# Reworking a nanobody against a bacterial nucleotidyltransferase domain

The target is a polymerase beta nucleotidyltransferase domain-containing protein from a candidate-phyla bacterium.

Target sequence, possibly one domain of the full protein: MAKMPQRSNVRKISLFGSRLHGDFSDTSDIDLLLELAEPVGYFELVRMQDYFEESLGEKVDLVEPEALSKYFRSQVLAEAEPIYEG

Starting nanobody, numbered sequentially along the chain: QVQLVESGGGLVQAGGSLRLSCAASERILGLMTLGWFRQAPGKEREFVAAITWLVGRTDYADSVKGRFTISRDNNKNTISLQMNSLKPEDTAVYYCAALVFGGVDRDPGEYDHWGQGTQVTVSS

The two are predicted to dock like this:
């Protein structure tokens, strides 16, 4: 059975962006905030994103907190809705 | 831990309907998948239906497709199973189950949390 790549490394996954705020555009990507115990490389992030797209059946934008603008990071972290906790 | 509690079981005539409900003790997280399984006496626990919490993707066992509908209610933190056109072979204990992450899965061995079950009996 296929499992989430890096499962033991994932501390939290949260929904943010347009889908969190009830955006009427259902074709928008699902924005997921990924909090890891240990950083991973770019290729591993792509594998994780592909896994979520297959599991959810929709396009996913997988973002780590460090990639968020420092001007918005605190607000995104405060408003994001947890959808998985390791 | 998440605790799951089923309700809505009972005795119903063939051709009738029942609606099962499953409440979770903690908020259901978006990557969770919730499902219904059933077990008749002398048989293995079998898949009935499942729904992914965030996007609402569903899957149904062939034997119930078109008759049963799984739904979720984010505000009530519940899933439901609307069971129409019931047949005597639908008689079983129905279990609510939760998979902490991943898409729908028909294998009961993949589910992390289980309710205690609710009896559904369909008389001819």
């Amino acid at each position: 059975m296929a499992k989430m790549p890096q499962r033991s490394n994932v501390r939290k996954i949260s929904l943010f962006g347009s889908r969190l705020h009830g955006d009427f555009s259902d074709t928008s990507d699902i924005d997921l905030l990924l909090e890891l115990a240990e950083p991973v490389g770019y290729f591993e992030l792509v594998r994780m994103q592909d896994y979520f797209e297959e599991s959810l059946g929709e396009k996913v934008d997988l973002v780590e907190p460090e990639a968020l603008s420092k001007y918005f990071r605190s607000q995104v972290l405060a408003e994001a809705e947890p959808i998985y906790e390791g | 831990q998440v605790q799951l509690v089923e309700s809505g079981g009972g005795l119903v005539q063939a051709g009738g309907s029942l609606r099962l409900s499953c409440a979770a003790s903690e908020r259901i997280l978006g990557l969770m998948t919730l499902g219904w399984f059933r077990q008749a006496p002398g048989k293995e626990r079998e898949f009935v239906a499942a729904i992914t919490w965030l996007v609402g993707r569903t899957d149904y066992a062939d034997s119930v497709k078109g008759r049963f509908t799984i739904s979720r209610d984010n505000n009530k933190n519940t899933i439901s199973l609307q069971m129409n056109s019931l047949k005597p072979e639908d008689t079983a204990v129905y279990y609510c189950a939760a998979l902490v992450f991943g898409g729908v899965d028909r294998d009961p061995g993949e589910y992390d949390h289980w309710g205690q079950g609710t009896q559904v009996t369909v008389s001819s």

Every structure and every outcome described here was computed, not measured at the bench.

## L29P and G103D

The first design changed Leu29, in CDR1, to proline and Gly103, in CDR3, to aspartate, and it fell far behind the starting nanobody in the prediction. Leu29 had packed against the target's Ile83 and Tyr84, while Gly103 only grazed Ser55. The variant could not be placed reliably, so its new contacts are unknown. Proline's rigid backbone may have suited the CDR1 loop poorly, but the two changes were not separated. The start remained the running best.

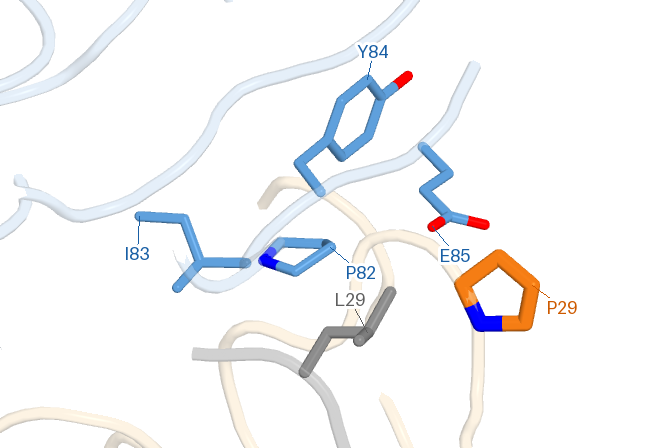
L29P beside the target's Pro82, Ile83, Tyr84 and Glu85, with the old side chain in gray, the new one in orange and the target in blue. In every panel, a dashed line is a polar contact in that particular model; the description keeps to bonds found in a majority of the models.

## L29R, G30R and G103E

Changing Leu29 and Gly30 to arginine and Gly103 to glutamate was predicted to be harmful, and the start was kept. Gly30, also in CDR1, had paired backbone to backbone with the target's Ile83, next to the packing made by Leu29. Again the model gave no trustworthy placement. A likely problem is charge: arginine is a poor substitute for leucine against a greasy residue such as Ile83.

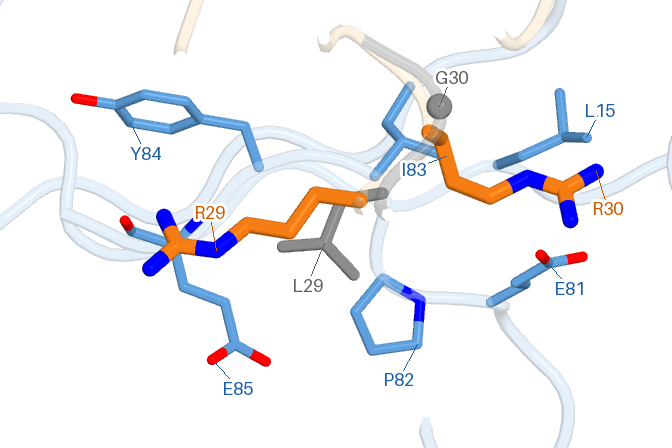
L29R and G30R near the target's Leu15, Glu81, Pro82, Ile83, Tyr84 and Glu85.

## T52I

Swapping Thr52, in CDR2, for isoleucine was expected to enhance affinity, and this single change became the running best. The threonine had made no lasting contact with the target. Isoleucine packed against the target's Leu56, probably helping because it offered a larger nonpolar surface to a nonpolar neighbor.

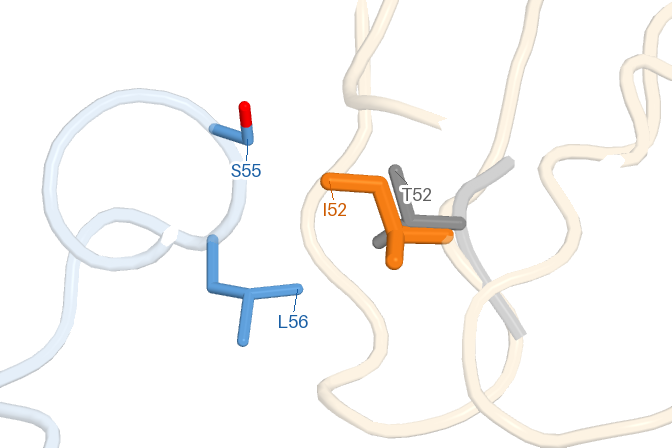
T52I next to the target's Ser55 and Leu56.

## R27Y, L54M and F101L

This design, with changes in CDR1, CDR2 and CDR3 respectively, came out behind in the prediction, so the T52I design stayed in place. Arg27 had formed a salt bridge with the target's Glu81; Tyr27 held no steady contact. Met54 packed on Ile30 and Leu56, which Leu54 had only brushed. Leu101 kept Met4, Arg7 and Tyr84 but gave up the packing of Phe101 on Tyr51 and Phe52, though its backbone hydrogen-bonded to Tyr51. Losing the charge pair at Glu81 may have contributed, but the three effects cannot be separated.

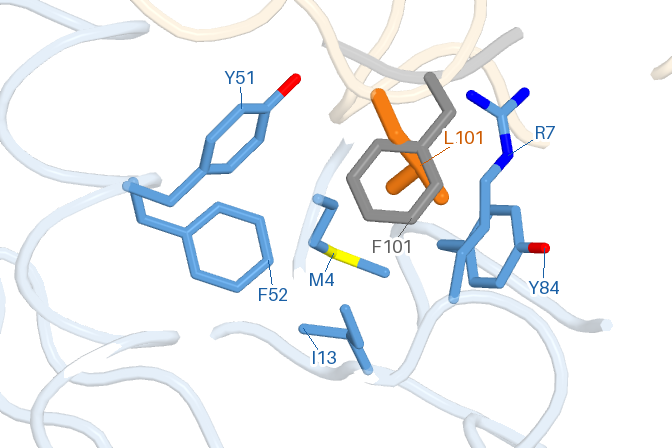
F101L among the target's Met4, Arg7, Ile13, Tyr51, Phe52 and Tyr84.

## L29F, L54I and G103V

With Leu29 changed to phenylalanine, Leu54 to isoleucine and Gly103 to valine, the modelled interaction became much weaker, and the running best was unchanged. Before the changes, Leu29 packed on the target's Ile83, while Leu54 and Gly103 made only light contacts. All three new residues are nonpolar, so lost greasiness is not the obvious culprit. With no dependable pose, the contacts cannot say what went wrong.

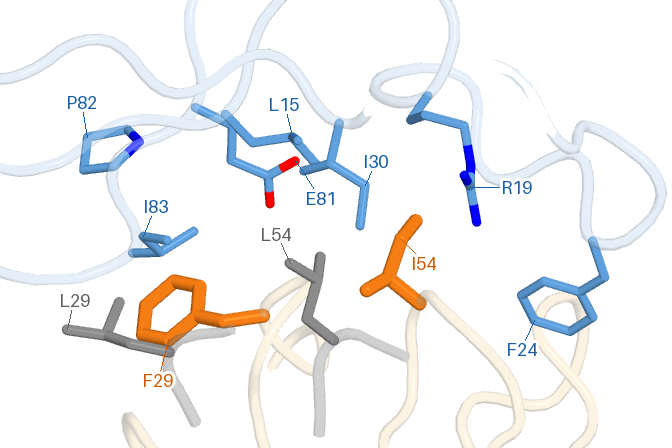
L29F and L54I near the target's Leu15, Arg19, Phe24, Ile30, Glu81, Pro82 and Ile83.

## L29Y

Tyrosine alone at position 29 was predicted to be strongly harmful, and leucine was retained. Tyr29 still packed on the target's Ile83 and added Pro82. Elsewhere, however, Leu31 lost its packing on Tyr84, and Arg57, in CDR2, lost its hydrogen bond to the backbone of Glu54. The bulkier aromatic side chain may have disturbed these neighboring contacts.

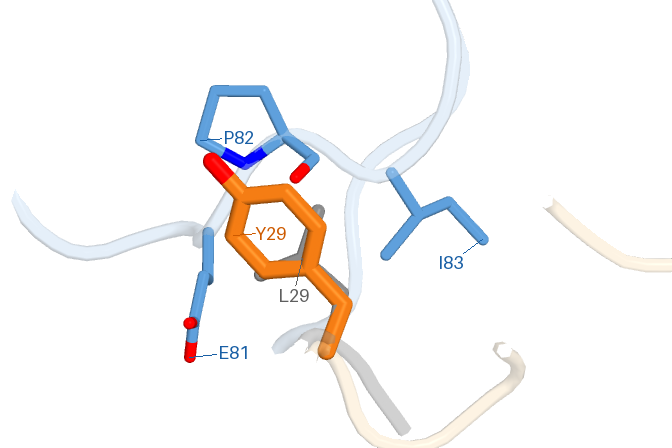
L29Y by the target's Glu81, Pro82 and Ile83.

## R57D and G102D

Placing aspartate at both Arg57 and Gly102, the latter in CDR3, was expected to reduce affinity; neither change was carried forward. Asp102 gained salt bridges to the target's Lys3 and Arg7 and a hydrogen bond to Tyr51, where glycine had made only glancing contacts. Asp57, in turn, lost the arginine's hydrogen bonds to the backbone of Glu54 and Ser55. Negative charge near Glu54 may have been unwelcome, outweighing what looked like good chemistry at position 102.

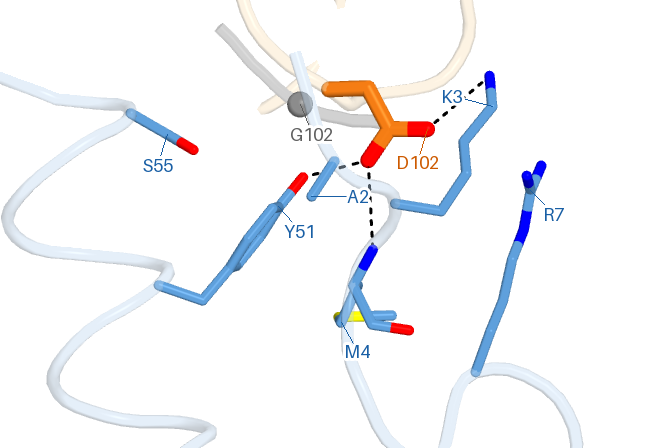
G102D near the target's Ala2, Lys3, Met4, Arg7, Tyr51 and Ser55.

## G30S and G103P

Together, serine at position 30 and proline at 103 trailed the running best, which stayed as it was. Ser30 formed hydrogen bonds to the target's Glu81 through both its backbone and its side chain, and Pro103 packed on Ser55. But the whole pose shifted: Leu31 lost its packing on Ile13 and Tyr84 and its backbone pairing with Ile83. The new polar contacts probably did not repay that nonpolar loss, though neither change can be singled out.

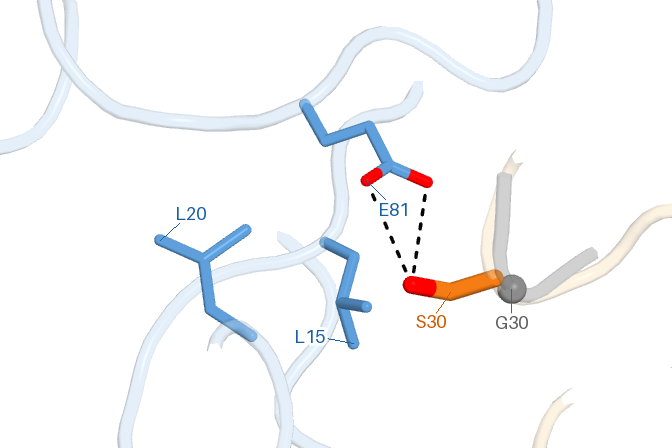
G30S near the target's Leu15, Leu20 and Glu81.

## L29I

Even isoleucine, a close relative of leucine, came out behind at position 29, and Leu29 was kept. Its packing on the target's Ile83 thinned to a light touch. Leu54 gained packing on Leu56, but Leu31 lost its own hold there, and Arg57 no longer hydrogen-bonded to the backbone of Glu54. Since both side chains are greasy, shape rather than polarity is the likelier cause.

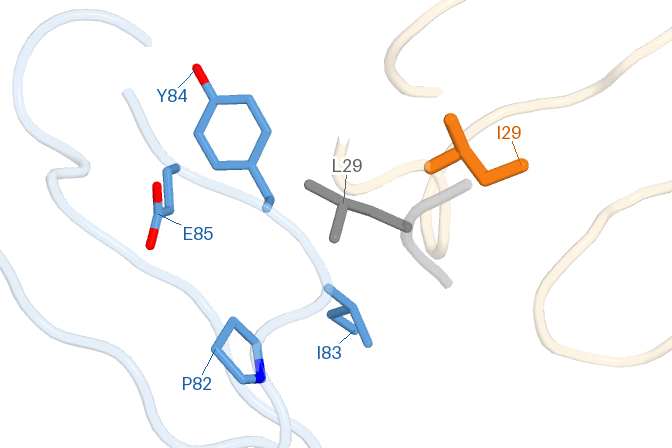
L29I facing the target's Pro82, Ile83, Tyr84 and Glu85.

## F101L and G103P

Combining leucine at 101 with proline at 103 was predicted to be helpful, and both changes entered the running best, alongside Ile52. Leu101 kept the packing of Phe101 on the target's Met4, Arg7 and Tyr84 while losing Tyr51 and Phe52. Pro103 packed on Met1 and Ser55, which glycine had only skimmed. The added nonpolar surface of proline may account for some of the gain, but this design does not isolate it.

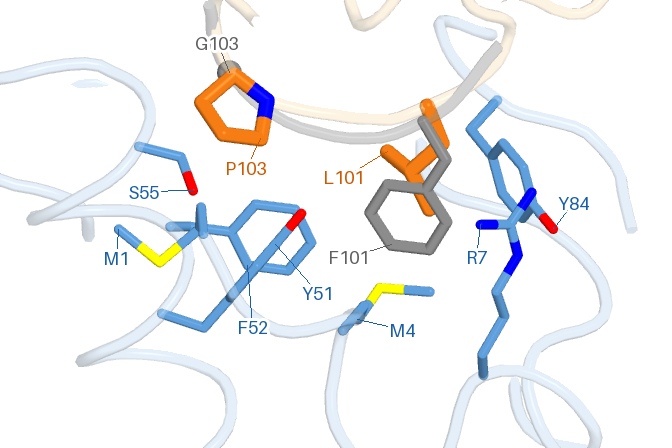
F101L and G103P with the target's Met1, Met4, Arg7, Tyr51, Phe52, Ser55 and Tyr84.

## L31M and L54M

Methionine at both Leu31 and Leu54 made the modelled interaction much weaker, leaving the running best untouched. The contacts do not explain why. Met31 kept the backbone pairing with the target's Ile83 and traded packing on Ile13 for packing on Tyr84, while Met54 packed on Leu15, Ile30, Leu56 and Ile83, all of which leucine had merely brushed.

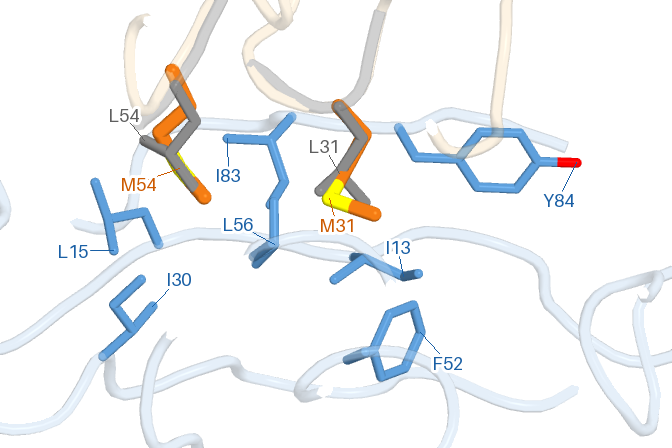
L31M and L54M among the target's Ile13, Leu15, Ile30, Phe52, Leu56, Ile83 and Tyr84.

## I52Q and V55T

Exchanging two nonpolar CDR2 residues for polar ones, Ile52 for glutamine and Val55 for threonine, put this design far behind in the prediction, and neither was adopted. Both had packed on the target's Leu56, and both now touched it only lightly. The pose also moved, costing Leu29 its packing on Ile83 and bringing the binder's Glu26 close to the target's Glu81. Repulsion between those like charges may have added to the damage.

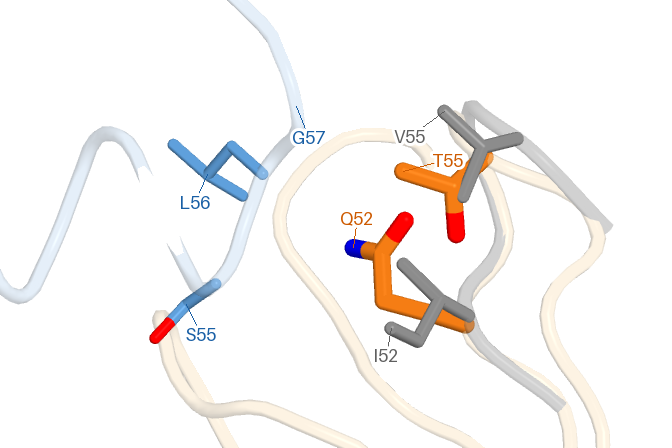
I52Q and V55T near the target's Ser55, Leu56 and Gly57.

## P103N

Replacing Pro103 with asparagine, and nothing else, was expected to reduce affinity substantially, so proline stayed. Pro103 had packed on the target's Met1 and Ser55; asparagine only grazed Ser55. Leu101 also lost its packing on Arg7. The polar side chain probably offered less nonpolar surface here.

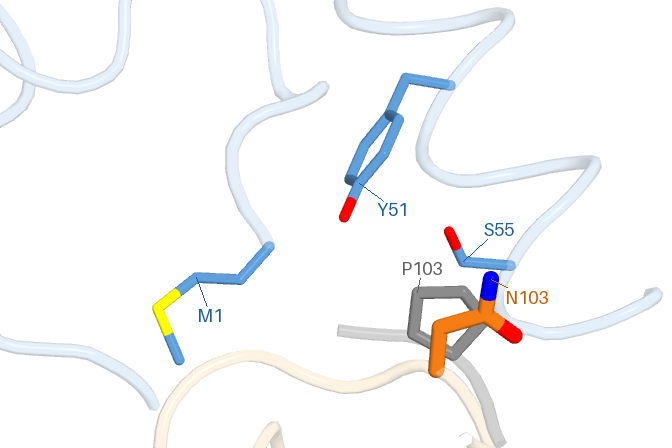
P103N close to the target's Met1, Tyr51 and Ser55.

## L31D

Aspartate in place of Leu31 was predicted to be severely harmful, and the leucine was kept. Leu31 had packed on the target's Ile13, Phe52, Leu56 and Ile83, besides pairing with Ile83 through its backbone. No reliable pose emerged for the variant. A negative charge is presumably costly among so many greasy side chains.

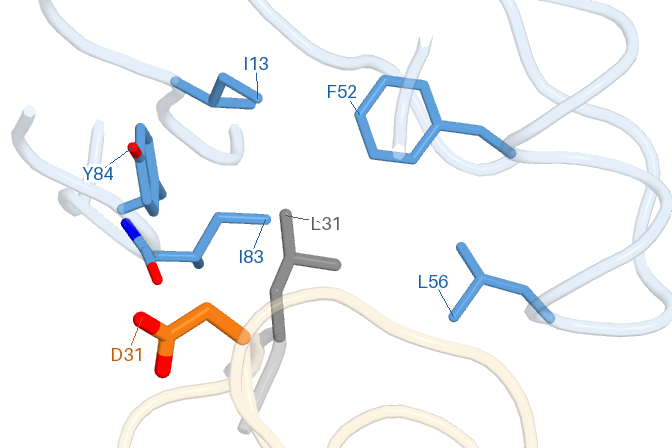
L31D amid the target's Ile13, Phe52, Leu56, Ile83 and Tyr84.

## L101F and G102M

Restoring phenylalanine at 101 while adding methionine at 102 was predicted to be harmless, roughly level with the running best, which was not replaced. Phe101 kept the leucine's packing on the target's Met4, Arg7 and Tyr84 and added Ile13 and Phe52. Met102 merely brushed Tyr51, as glycine had. The extra aromatic contacts brought no clear predicted benefit, and the contacts do not show why.

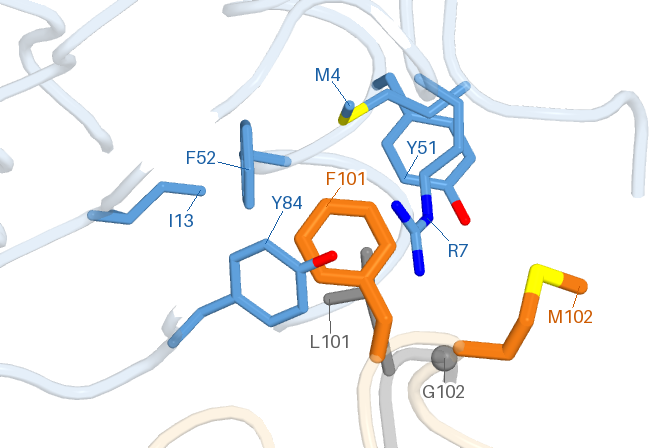
L101F and G102M with the target's Met4, Arg7, Ile13, Tyr51, Phe52 and Tyr84.

## V55T, R57K and G102L

This trio also came out about even in the prediction, and the running best stood. Thr55 kept the valine's packing on the target's Leu56 but lost Glu58. Lys57 touched its surroundings lightly, without arginine's hydrogen bond to the backbone of Glu54. Leu102 packed on Phe52, Ser55 and Leu56, and its backbone hydrogen-bonded to Tyr51. Gains there may have offset losses elsewhere, including Leu31's packing on Leu56 and Pro103's on Ser55.

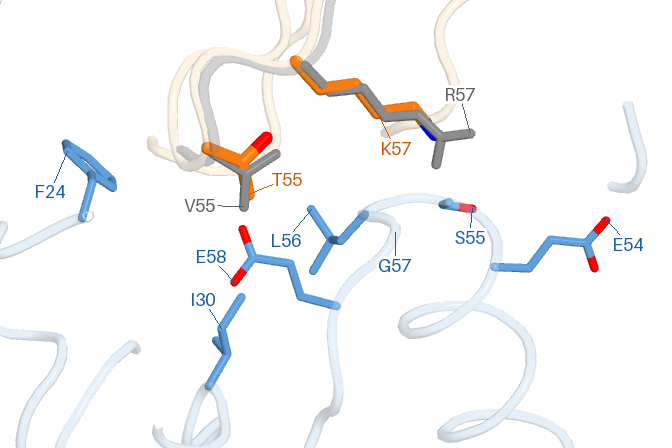
V55T and R57K near the target's Phe24, Ile30, Glu54, Ser55, Leu56, Gly57 and Glu58.

## I52Q, R57K and V100E

Glutamine at 52, lysine at 57 and glutamate at 100, in CDR3, together came out ahead in the prediction, and all three were carried forward. Gln52 kept packing on the target's Leu56. Lys57 again made only light contacts, Glu100 lost valine's packing on Tyr84, and Leu101 lost Arg7. These contacts do not explain the gain, and no single change can claim it.

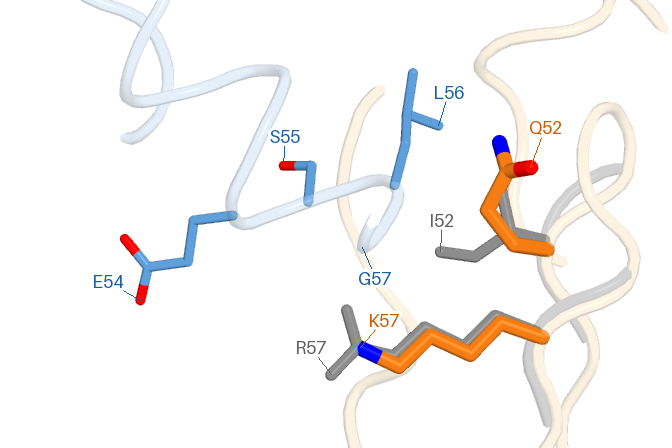
I52Q and R57K by the target's Glu54, Ser55, Leu56 and Gly57.

## V55T and K57R

Threonine at 55, with arginine restored at 57, left the modelled interaction far weaker, so Val55 and Lys57 remained. Thr55 kept the packing on the target's Leu56 and Glu58, and Arg57 made only light contacts. The visible losses lay elsewhere: Leu31 let go of Ile13, and the binder's Glu110, in CDR3, lost its salt bridge with Lys3. Losing that pairing of opposite charges may be part of the answer.

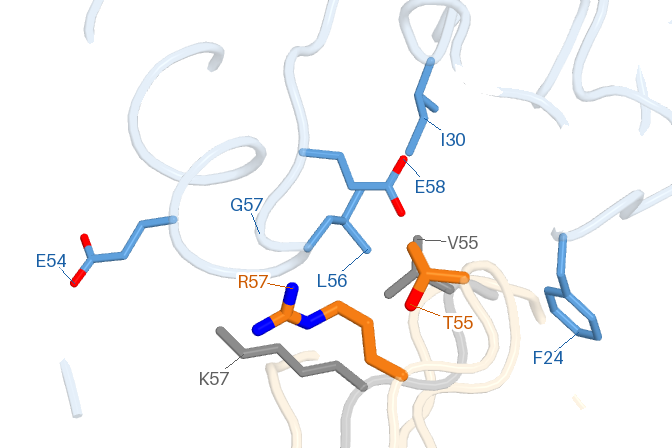
V55T and K57R near the target's Phe24, Ile30, Glu54, Leu56, Gly57 and Glu58.

## L29E

Glutamate at position 29 was expected to reduce affinity, and the running best kept its leucine. Glu29 still packed on the target's Ile83 but sat near Glu85, a like charge that probably disfavored it. Glu100 gained a salt bridge with Arg7, and Arg27 a hydrogen bond to the backbone of Pro82. Against that, Glu110 lost its salt bridge with Lys3, Val55 its packing on Glu58, and Arg72, in the framework, its packing on Phe24.

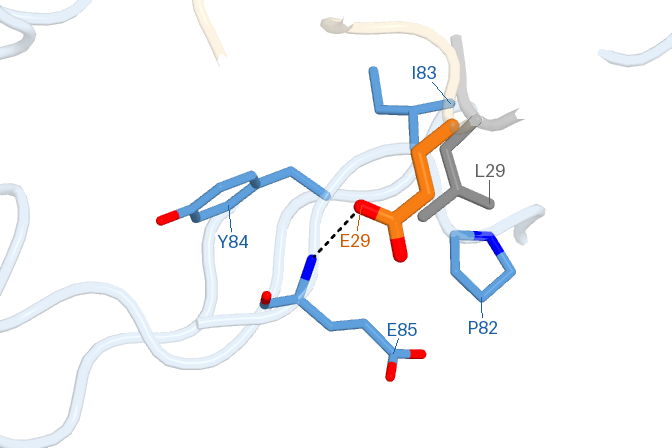
L29E facing the target's Pro82, Ile83, Tyr84 and Glu85.

## The overall best

The design carrying T52Q, R57K, V100E, F101L and G103P finished as the overall best, with a large predicted improvement over the start and a confidently modelled interface.

Final nanobody sequence: QVQLVESGGGLVQAGGSLRLSCAASERILGLMTLGWFRQAPGKEREFVAAIQWLVGKTDYADSVKGRFTISRDNNKNTISLQMNSLKPEDTAVYYCAALELGPVDRDPGEYDHWGQGTQVTVSS

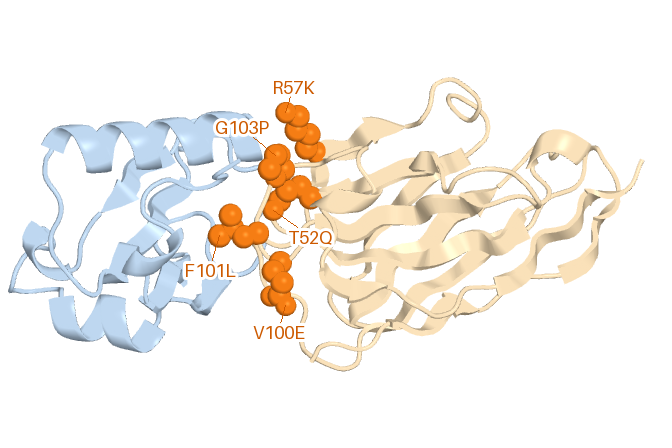
The whole final complex, with the target in pale blue, the binder in pale orange and the side chains that differ from the start as orange spheres.

## What this target wants from a binder

The predictions favor a greasy CDR1 centered on Leu29 and Leu31, set against the target's Ile13, Phe52, Leu56, Ile83 and Tyr84. Leucine is the safest choice at 29: tyrosine, isoleucine and glutamate each fell behind there on their own. At 31, aspartate alone was far worse, so charge should be avoided; methionine also failed, but only alongside a change at 54. Gly30 is best left alone, though its replacements were never tested singly.

In CDR2, position 52 should reach Leu56. Isoleucine did so with a predicted benefit on its own, and glutamine did so in the final design, though its effect depended on its companions. Valine is the cautious choice at 55, since threonine never came out ahead, albeit always in company. At 57, lysine belongs to the best design, while aspartate is a doubtful choice near Glu54.

In CDR3, proline at 103 has the clearest support, because asparagine alone was far worse. Leucine at 101 serves well against Met4 and Tyr84, with phenylalanine a possible alternative. Glu110 can pair with Lys3, a contact worth preserving. Glu100 came with the final improvement, but its own contribution remains unresolved.